# A nanobody against a PqqD family protein

How does a nanobody grip a surface that is greasy and polar at once? This site on a PqqD family protein from Chlorobiaceae lies mostly on strands. Its largely nonpolar side chains favor being covered, yet any backbone group buried with them gives up water and needs another hydrogen-bond partner.

Target sequence: MSYQRSPDALHAEVNGSLILMNVESLAYFEFNDVAKRIWDLLSDGVLSEERIIAILVGEYDVEPERCQTAVATFLKQALEKGFLVKA

Starting nanobody: QVQLQESGGGLVQAGGSLRLSCAASAALSLFIMVGWYRQAPGKERAAAAAALGDTIFYAADSVKGRFTISRDNAKNTVYLQMNSLKPEDTAVYYCAAKDRYDTSVRYWGQGTQVTVSS

This is the structural model for those sequences.
């Protein structure tokens, strides 16, 4: 499955926190390092979950299964909160 | 409790301009988000433009470049400059503000009607 940024979502620094917000629903998410990296990867367009995992495993020197879980968790939340859409 | 009051709506011919104002009862620096939403007849209320911190959002390419959100902190006022108006911009325009990102609550004004005639 492939993902892209929602047109209703933006990121900003607010009161020292870096957050993601949907301007229609006001759903929010405070970035951690993994989530911020995924968001940045999607700035250029569409990526599959498999491709995102492959990139992050290469970058973070982390067990693939932990990375897969972290990516899947963020992508699920991001779809539910309207930060990403299926491409 | 924050109060927001919109003004500047009215009837304008297509191609014209309007500037909406939203006077807040509190300093604008207290809000993490200020924005303009609109509800066209028979449609859901939807964002037109918003500022979240220093980041500015415009809802669609057809709005971007025609609408500009701004604020005057000294007057506690948020503006929406609307240029090159089209009949499809006809809607009630609402000012909204949010003081915290970790709640779904936002403050709303009562709305101001904008009508664009052909």

All structures and binding effects here come from computation, and none from measurement. Residues are numbered sequentially along each chain, without an antibody numbering scheme. Changes are always to the nanobody, and each variant is made from the running best and compared with it.

At the start, the binding loop CDR1 rests on the target's Val14 and Leu26. CDR2 covers the target's Leu10, Ala12, Ile19, Met21 and Val23, and CDR3 reaches its Met21 and Leu26. The framework residues Tyr37 and Ala47 hydrogen-bond to the target's Val23 and Glu24, respectively.

## CDR3 and the surface around the target's Leu26

What happens with phenylalanine in place of Lys98, in CDR3?

Result: Predicted affinity falls. Lys98 lies against the target's Met21 and Leu26, and with phenylalanine the model cannot place the nanobody reliably. A ring seems suited to such nonpolar neighbors, but it may be too broad and rigid for the space.

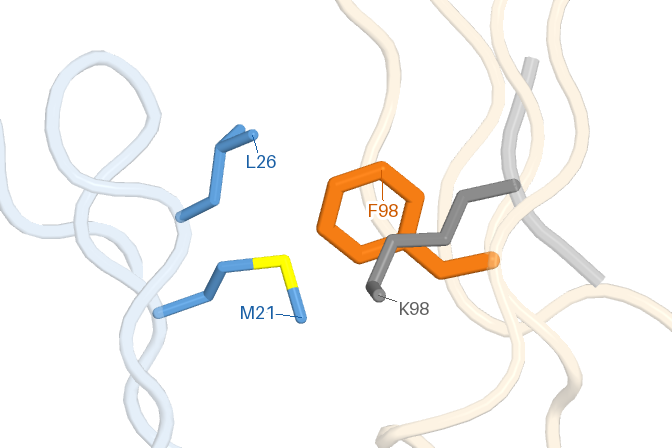
Phenylalanine in place of Lys98 beside the target's Met21 and Leu26, with the old side chain gray, the new one orange and target residues blue. These views use one predicted model apiece and draw its polar contacts as dashes; the text goes by what most predictions agree on, which may be fewer bonds.

How about aspartate in place of Leu52 in CDR2, with phenylalanine in place of Tyr101 and isoleucine in place of Arg106 in CDR3?

Result: This is a far poorer predicted binder, with no dependable pose. Leu52 covers the target's Leu10, Ala12, Ile19 and Met21, Arg106 leans on its Leu26, and Tyr101 has no lasting contact. Burying a carboxylate among nonpolar groups is probably costly, though the three changes cannot be separated.

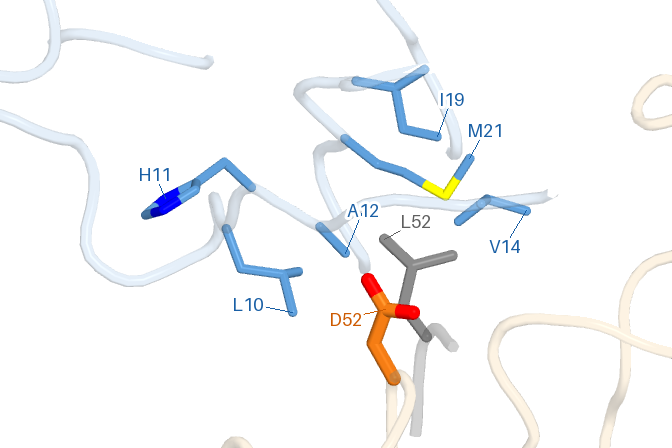
Aspartate in place of Leu52, laid onto the earlier pose, with the target's Leu10, His11, Ala12, Val14, Ile19 and Met21.

What does asparagine in place of Thr103, in CDR3, do?

Result: Predicted affinity rises, and the variant becomes the running best. Thr103 has no consistent contact, whereas Asn103 lies against the target's Tyr28 and hydrogen-bonds to its backbone. Lys98 now reaches that tyrosine too, while Tyr37 and Thr55 gain packing on the target's Val23 and Ala12, respectively. Asparagine plausibly suits a spot that offers both a ring to cover and backbone to pair with.

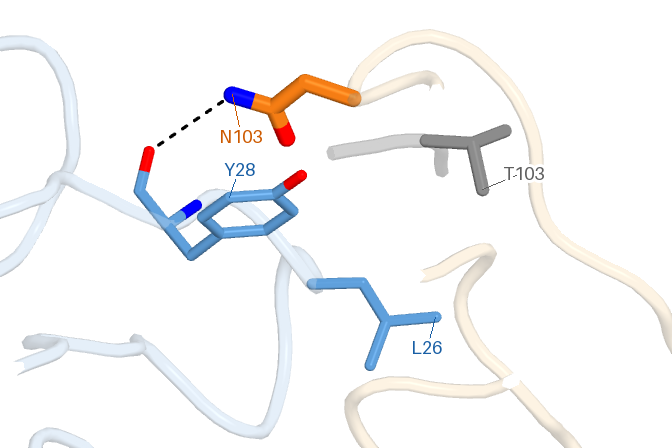
Asparagine in place of Thr103, with the target's Leu26 and Tyr28.

And alanine in place of Lys98?

Result: Predicted affinity falls steeply, and the pose becomes uncertain. In the running best, Lys98 touches the target's Met21, Leu26 and Tyr28 and hydrogen-bonds to the backbone of that leucine. A methyl group cannot span so much, and in this setting nothing appears to compensate.

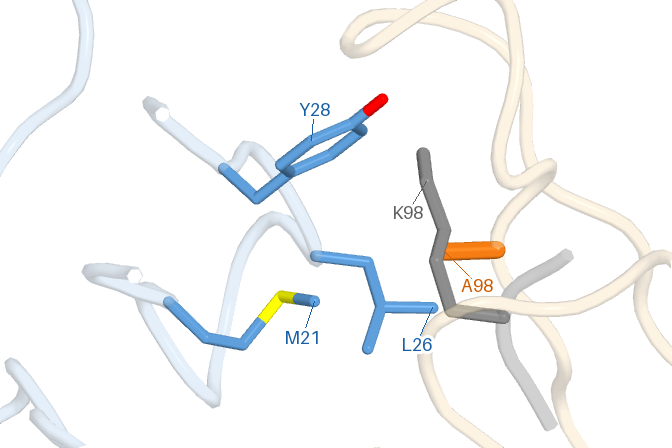
Alanine in place of Lys98, with the target's Met21, Leu26 and Tyr28.

What if all three loops change, with valine in place of Met33, serine in place of Thr55 and proline in place of Asn103?

Result: The variant is a much poorer predicted binder and has no trustworthy pose. Met33 covers the target's Met21 and Leu26, Thr55 meets its Ala12, and Asn103 holds its Tyr28. Valine and serine offer less nonpolar surface, and proline cannot donate a hydrogen bond, so any of them could contribute.

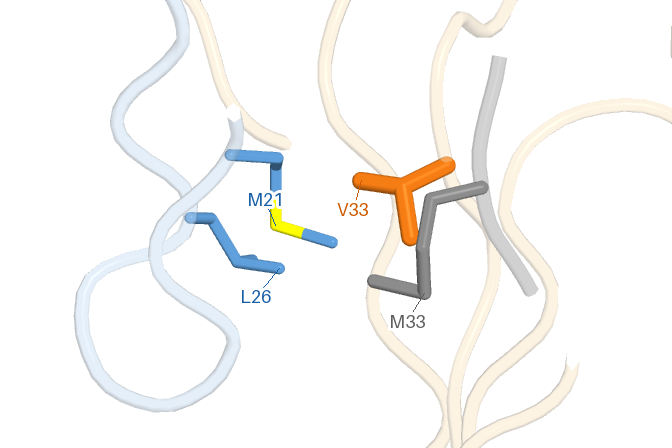
Valine in place of Met33, with the target's Met21 and Leu26.

What follows from serine in place of Ala50 in CDR2, with glycine in place of Asp102 and aspartate in place of Arg106 in CDR3?

Result: Predicted affinity drops sharply, and no convincing complex emerges. Ala50 only grazes the target's Val23, as Asp102 does its Tyr28. Arg106 rests on the target's Leu26 and bonds to its Ser25 backbone. A carboxylate beside leucine may be unwelcome, or glycine may loosen the loop.

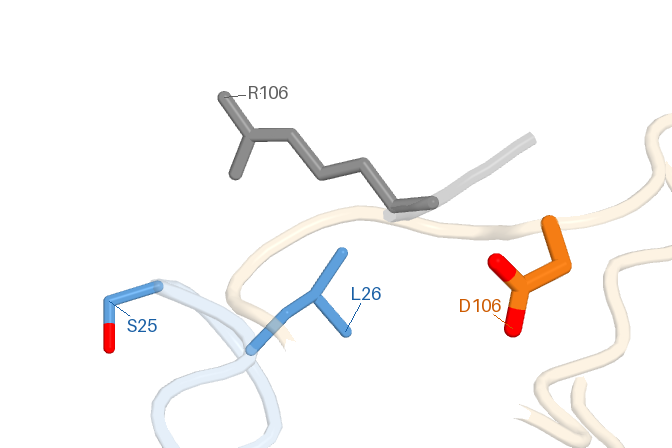
Aspartate in place of Arg106, with the target's Ser25 and Leu26.

## CDR2 and the CDR3 turn near the target's Tyr28

How does isoleucine in place of Phe57, in CDR2, fare?

Result: It makes a far poorer predicted binder, with the pose in doubt. Phe57 bridges the target's Leu10 and Val23. Isoleucine is also nonpolar, which suggests that the ring's size or flat shape matters here.

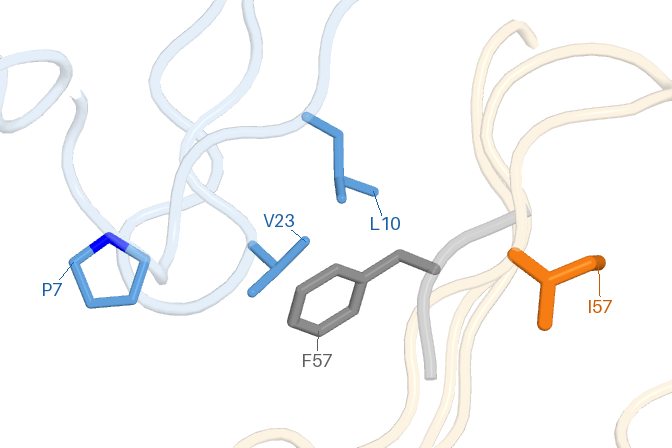
Isoleucine in place of Phe57, with the target's Pro7, Leu10 and Val23.

One position earlier, what about threonine in place of Ile56?

Result: Predicted affinity stays about level, and the running best is kept. Ile56 has no stable contact, and Thr56 just brushes the target's His11 and Ala12. The pose shifts, and Leu52 loses the target's Leu10, Val14 and Ile19. These contacts do not explain the even outcome.

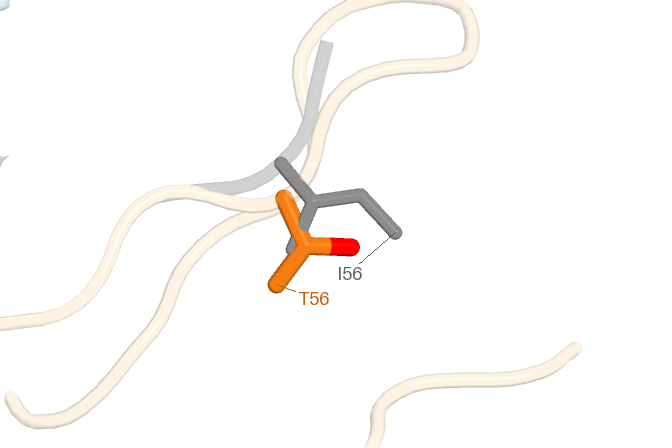
Threonine in place of Ile56, with the old binder laid onto the new pose and no target residue near enough to draw.

What is the effect of valine in place of Asp99, in CDR3?

Result: Predicted affinity falls. Asp99 skims the target's Tyr28, while valine finds no steady partner. CDR2 rearranges as well: Ile56 and Tyr58 take up the target's Ala12, Leu10 and Val23, while Leu52, Thr55 and Phe57 each lose a contact. The cost may be indirect, through the shape of CDR3.

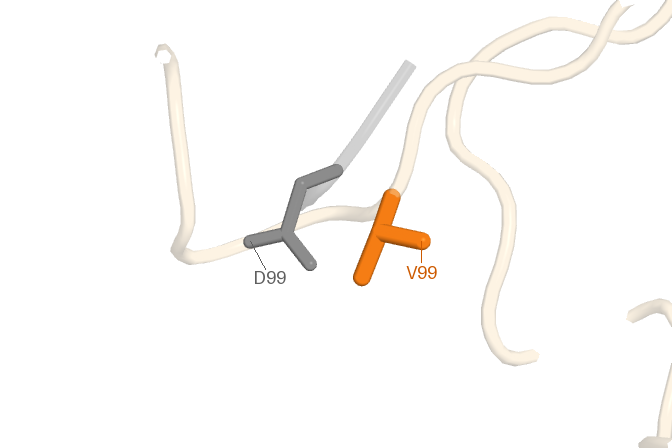
Valine in place of Asp99, with no target residue near enough to draw.

What about asparagine in place of Phe57, serine in place of Asp99 and isoleucine in place of Arg100?

Result: Predicted affinity falls a long way, and the placement is unreliable. Besides Phe57's packing and Asp99's light touch, this puts at risk a backbone hydrogen bond from Arg100 to the target's Tyr28. Losing the ring may be enough, as the isoleucine variant at 57 suggests, but the effects are entangled.

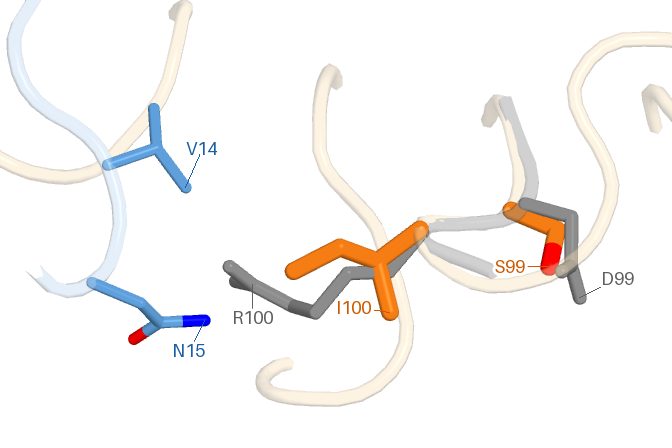
Isoleucine in place of Arg100 and serine in place of Asp99, with the target's Val14 and Asn15.

What happens with valine in place of Gly53, in CDR2?

Result: A much poorer predicted binder emerges, without a secure pose. Gly53 makes only glancing contact with the target's Val14. Valine could add packing, but it also needs room and restricts the backbone, which the loop may not accommodate in this design.

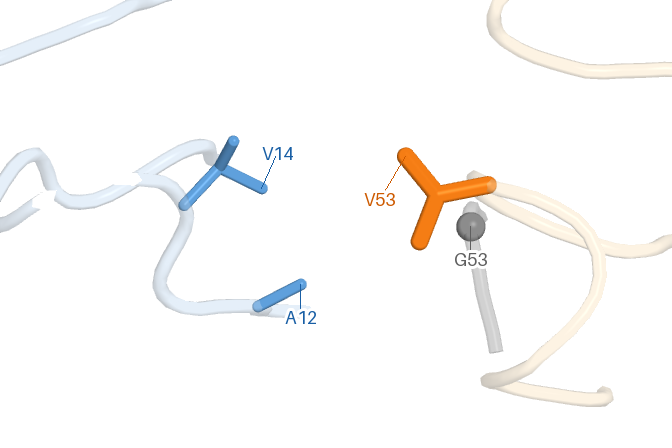
Valine in place of Gly53, with the target's Ala12 and Val14.

What does proline in place of Asn103 do alone?

Result: Predicted affinity declines. Proline still lies against the target's Tyr28, but the hydrogen bond to its backbone is gone. Ala47, Ile56 and Tyr58 gain contacts elsewhere, while Leu52, Thr55 and Phe57 lose some. Since threonine also lacks that bond and also does less well, the bond is a likely part of asparagine's advantage.

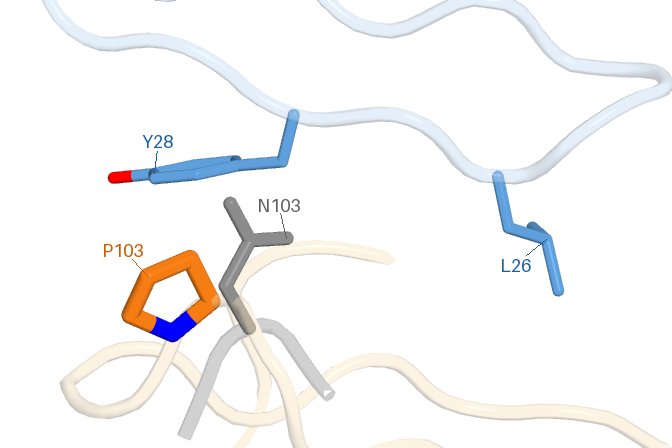
Proline in place of Asn103, with the target's Leu26 and Tyr28.

And methionine in place of Phe57?

Result: Predicted affinity falls heavily, with no settled pose. Methionine is long and flexible, yet it apparently cannot replace the ring across the target's Leu10 and Val23. As with isoleucine, being nonpolar seems insufficient.

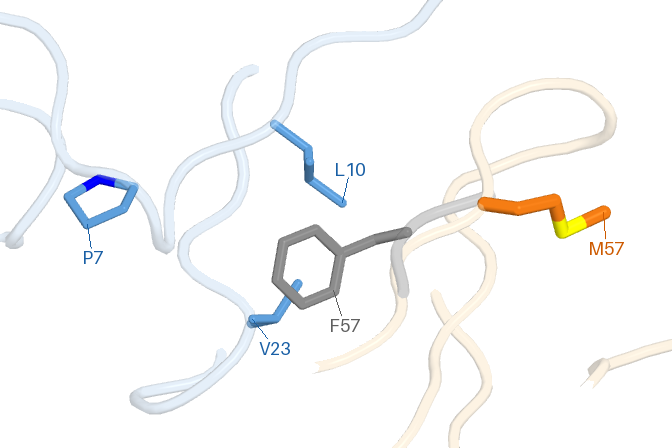
Methionine in place of Phe57, with the target's Pro7, Leu10 and Val23.

## The base of CDR3 and the loops beside it

What comes of alanine in place of Arg106?

Result: This is a better predicted binder and the new running best, carrying Asn103 and Ala106. Alanine gives up the hydrogen bond to the target's Ser25 backbone and only grazes its Leu26. The framework's Trp108 now settles on that leucine, although Tyr37 loses its packing on the target's Val23. A small side chain may let the tryptophan approach, which the larger isoleucine and charged aspartate, tried only in combinations, might not allow.

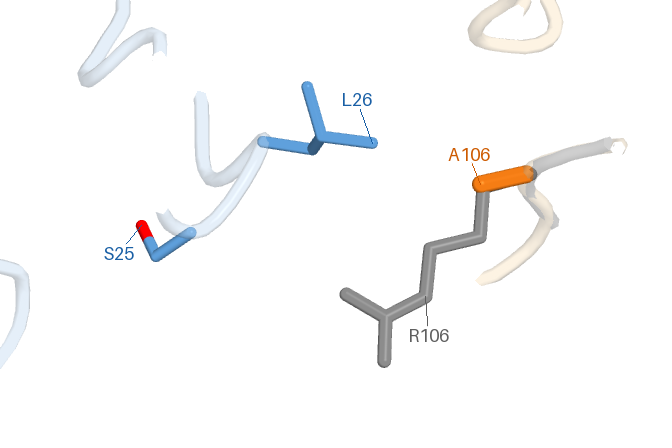
Alanine in place of Arg106, with the target's Ser25 and Leu26.

With Ala106 present, how does threonine in place of Ile56 fare?

Result: Predicted affinity now falls sharply. Ile56 again has no regular partner, and Thr56 makes only faint contact with the target's Leu10. So small a difference does not account for the loss, but the effect evidently depends on the surrounding sequence.

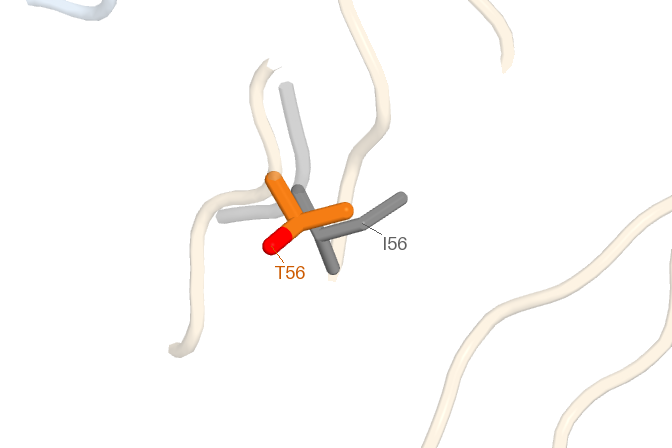
Threonine in place of Ile56, with no target residue near enough to draw.

What about lysine in place of Ile32 in CDR1, aspartate in place of Thr55 and asparagine in place of Tyr101?

Result: The variant is a far poorer predicted binder whose position is unresolved. Ile32 covers the target's Val14, Ile19 and Tyr28, Thr55 covers its Leu10 and Ala12, and Tyr101 skims its Tyr28. New charges against largely nonpolar patches are a plausible cause, though no change is tested separately.

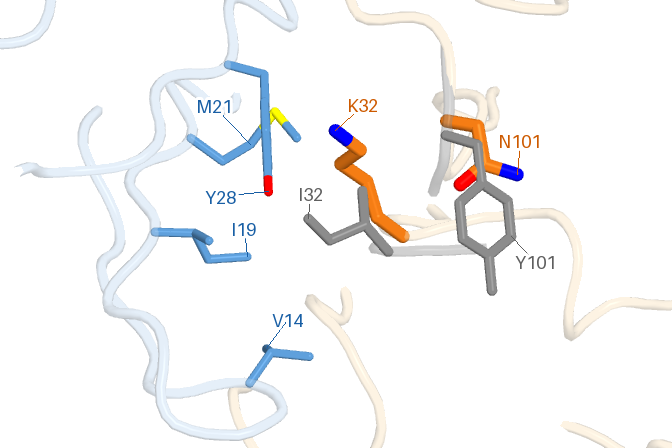
Lysine in place of Ile32 and asparagine in place of Tyr101, with the target's Val14, Ile19, Met21 and Tyr28.

What happens when valine in place of Gly53, threonine in place of Ile56 and alanine in place of Lys98 come together?

Result: Predicted affinity rises, and all three changes enter the running best. Val53 packs against the target's Val14, which glycine only grazes, and Thr56 hydrogen-bonds to the target's His11 backbone. Of lysine's contacts, Ala98 keeps only the target's Tyr28. Tyr58 gains the target's Leu10 and Val23, and Ala47 gains that valine too. Meanwhile Ile32 and Leu52 release the target's Val14, and Phe57 releases its Leu10.

Each change causes a large predicted loss in an earlier single variant, although Val53 and Ala98 are tried singly only with Arg106 present. Perhaps a shorter residue at 98 lets the nanobody reseat so that CDR2 fits differently. No one change can claim the gain.

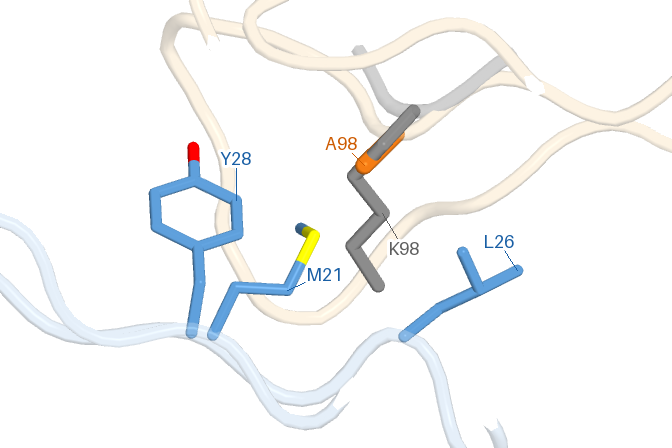
Alanine in place of Lys98, with the target's Met21, Leu26 and Tyr28.

What does glycine in place of Leu52 do?

Result: Predicted affinity falls greatly, and the model finds no credible pose. Leu52 spans the target's Leu10, His11, Ala12 and Met21. Glycine probably leaves a gap and loosens the loop. Like the aspartate variant, this is consistent with a need for nonpolar bulk here.

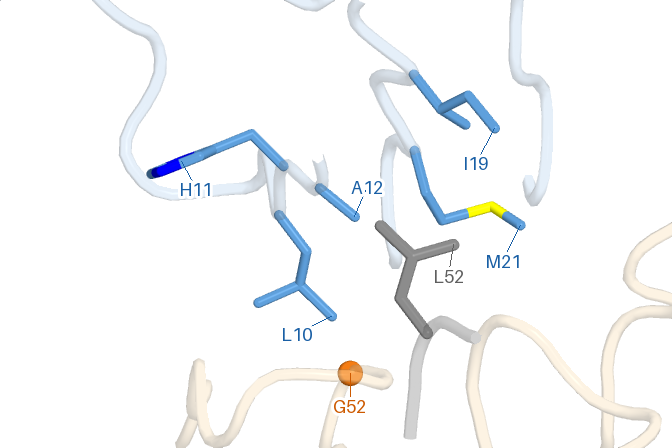
Glycine in place of Leu52, with the target's Leu10, His11, Ala12, Ile19 and Met21.

## The whole interface

The overall best design carries Val53, Thr56, Ala98, Asn103 and Ala106. It is a far better predicted binder than the start, and its interface is modelled with confidence.

Final nanobody: QVQLQESGGGLVQAGGSLRLSCAASAALSLFIMVGWYRQAPGKERAAAAAALVDTTFYAADSVKGRFTISRDNAKNTVYLQMNSLKPEDTAVYYCAAADRYDNSVAYWGQGTQVTVSS

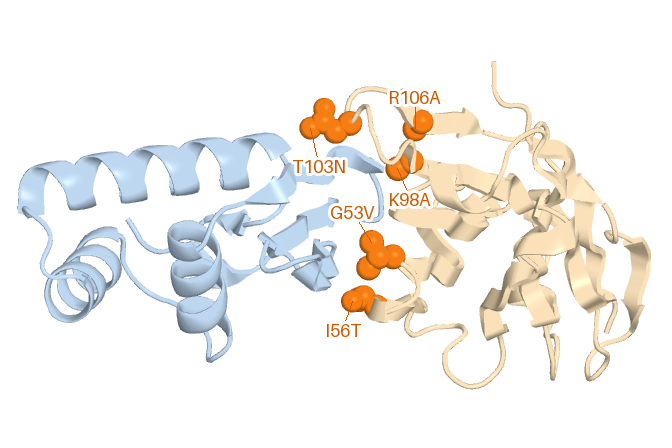
The whole final complex, with the target pale blue, the nanobody pale orange and side chains that differ from the start as orange spheres.

So what does this target want? The predictions favor nonpolar cover across its strands: Leu52 over the target's Leu10, Ala12 and Met21, Val53 on its Val14, and Met33 and Trp108 on its Leu26, with a small residue at 106. Tyr58 covers the target's Leu10 and Val23, a job that falls to Phe57 in earlier designs, where non-aromatic replacements fare badly.

They also favor hydrogen bonds around that cover. Asn103 bonds to the backbone of the target's Tyr28, and the backbones of Asp99 and Arg100 bond to the same residue, while Ile32 and Ala98 pack against it. Thr56 pairs with the target's His11 backbone, Tyr37 with its Val23 backbone and Ala47 with its Glu24.

The predictions argue against stripping the side chain from 52, putting phenylalanine at 98, valine at 99 or proline at 103, and, less certainly, placing new charges on the nonpolar patches. They favor Val53, Thr56 and Ala98 only as a set, seen alongside Asn103 and Ala106, so none of the three should be assumed to help alone.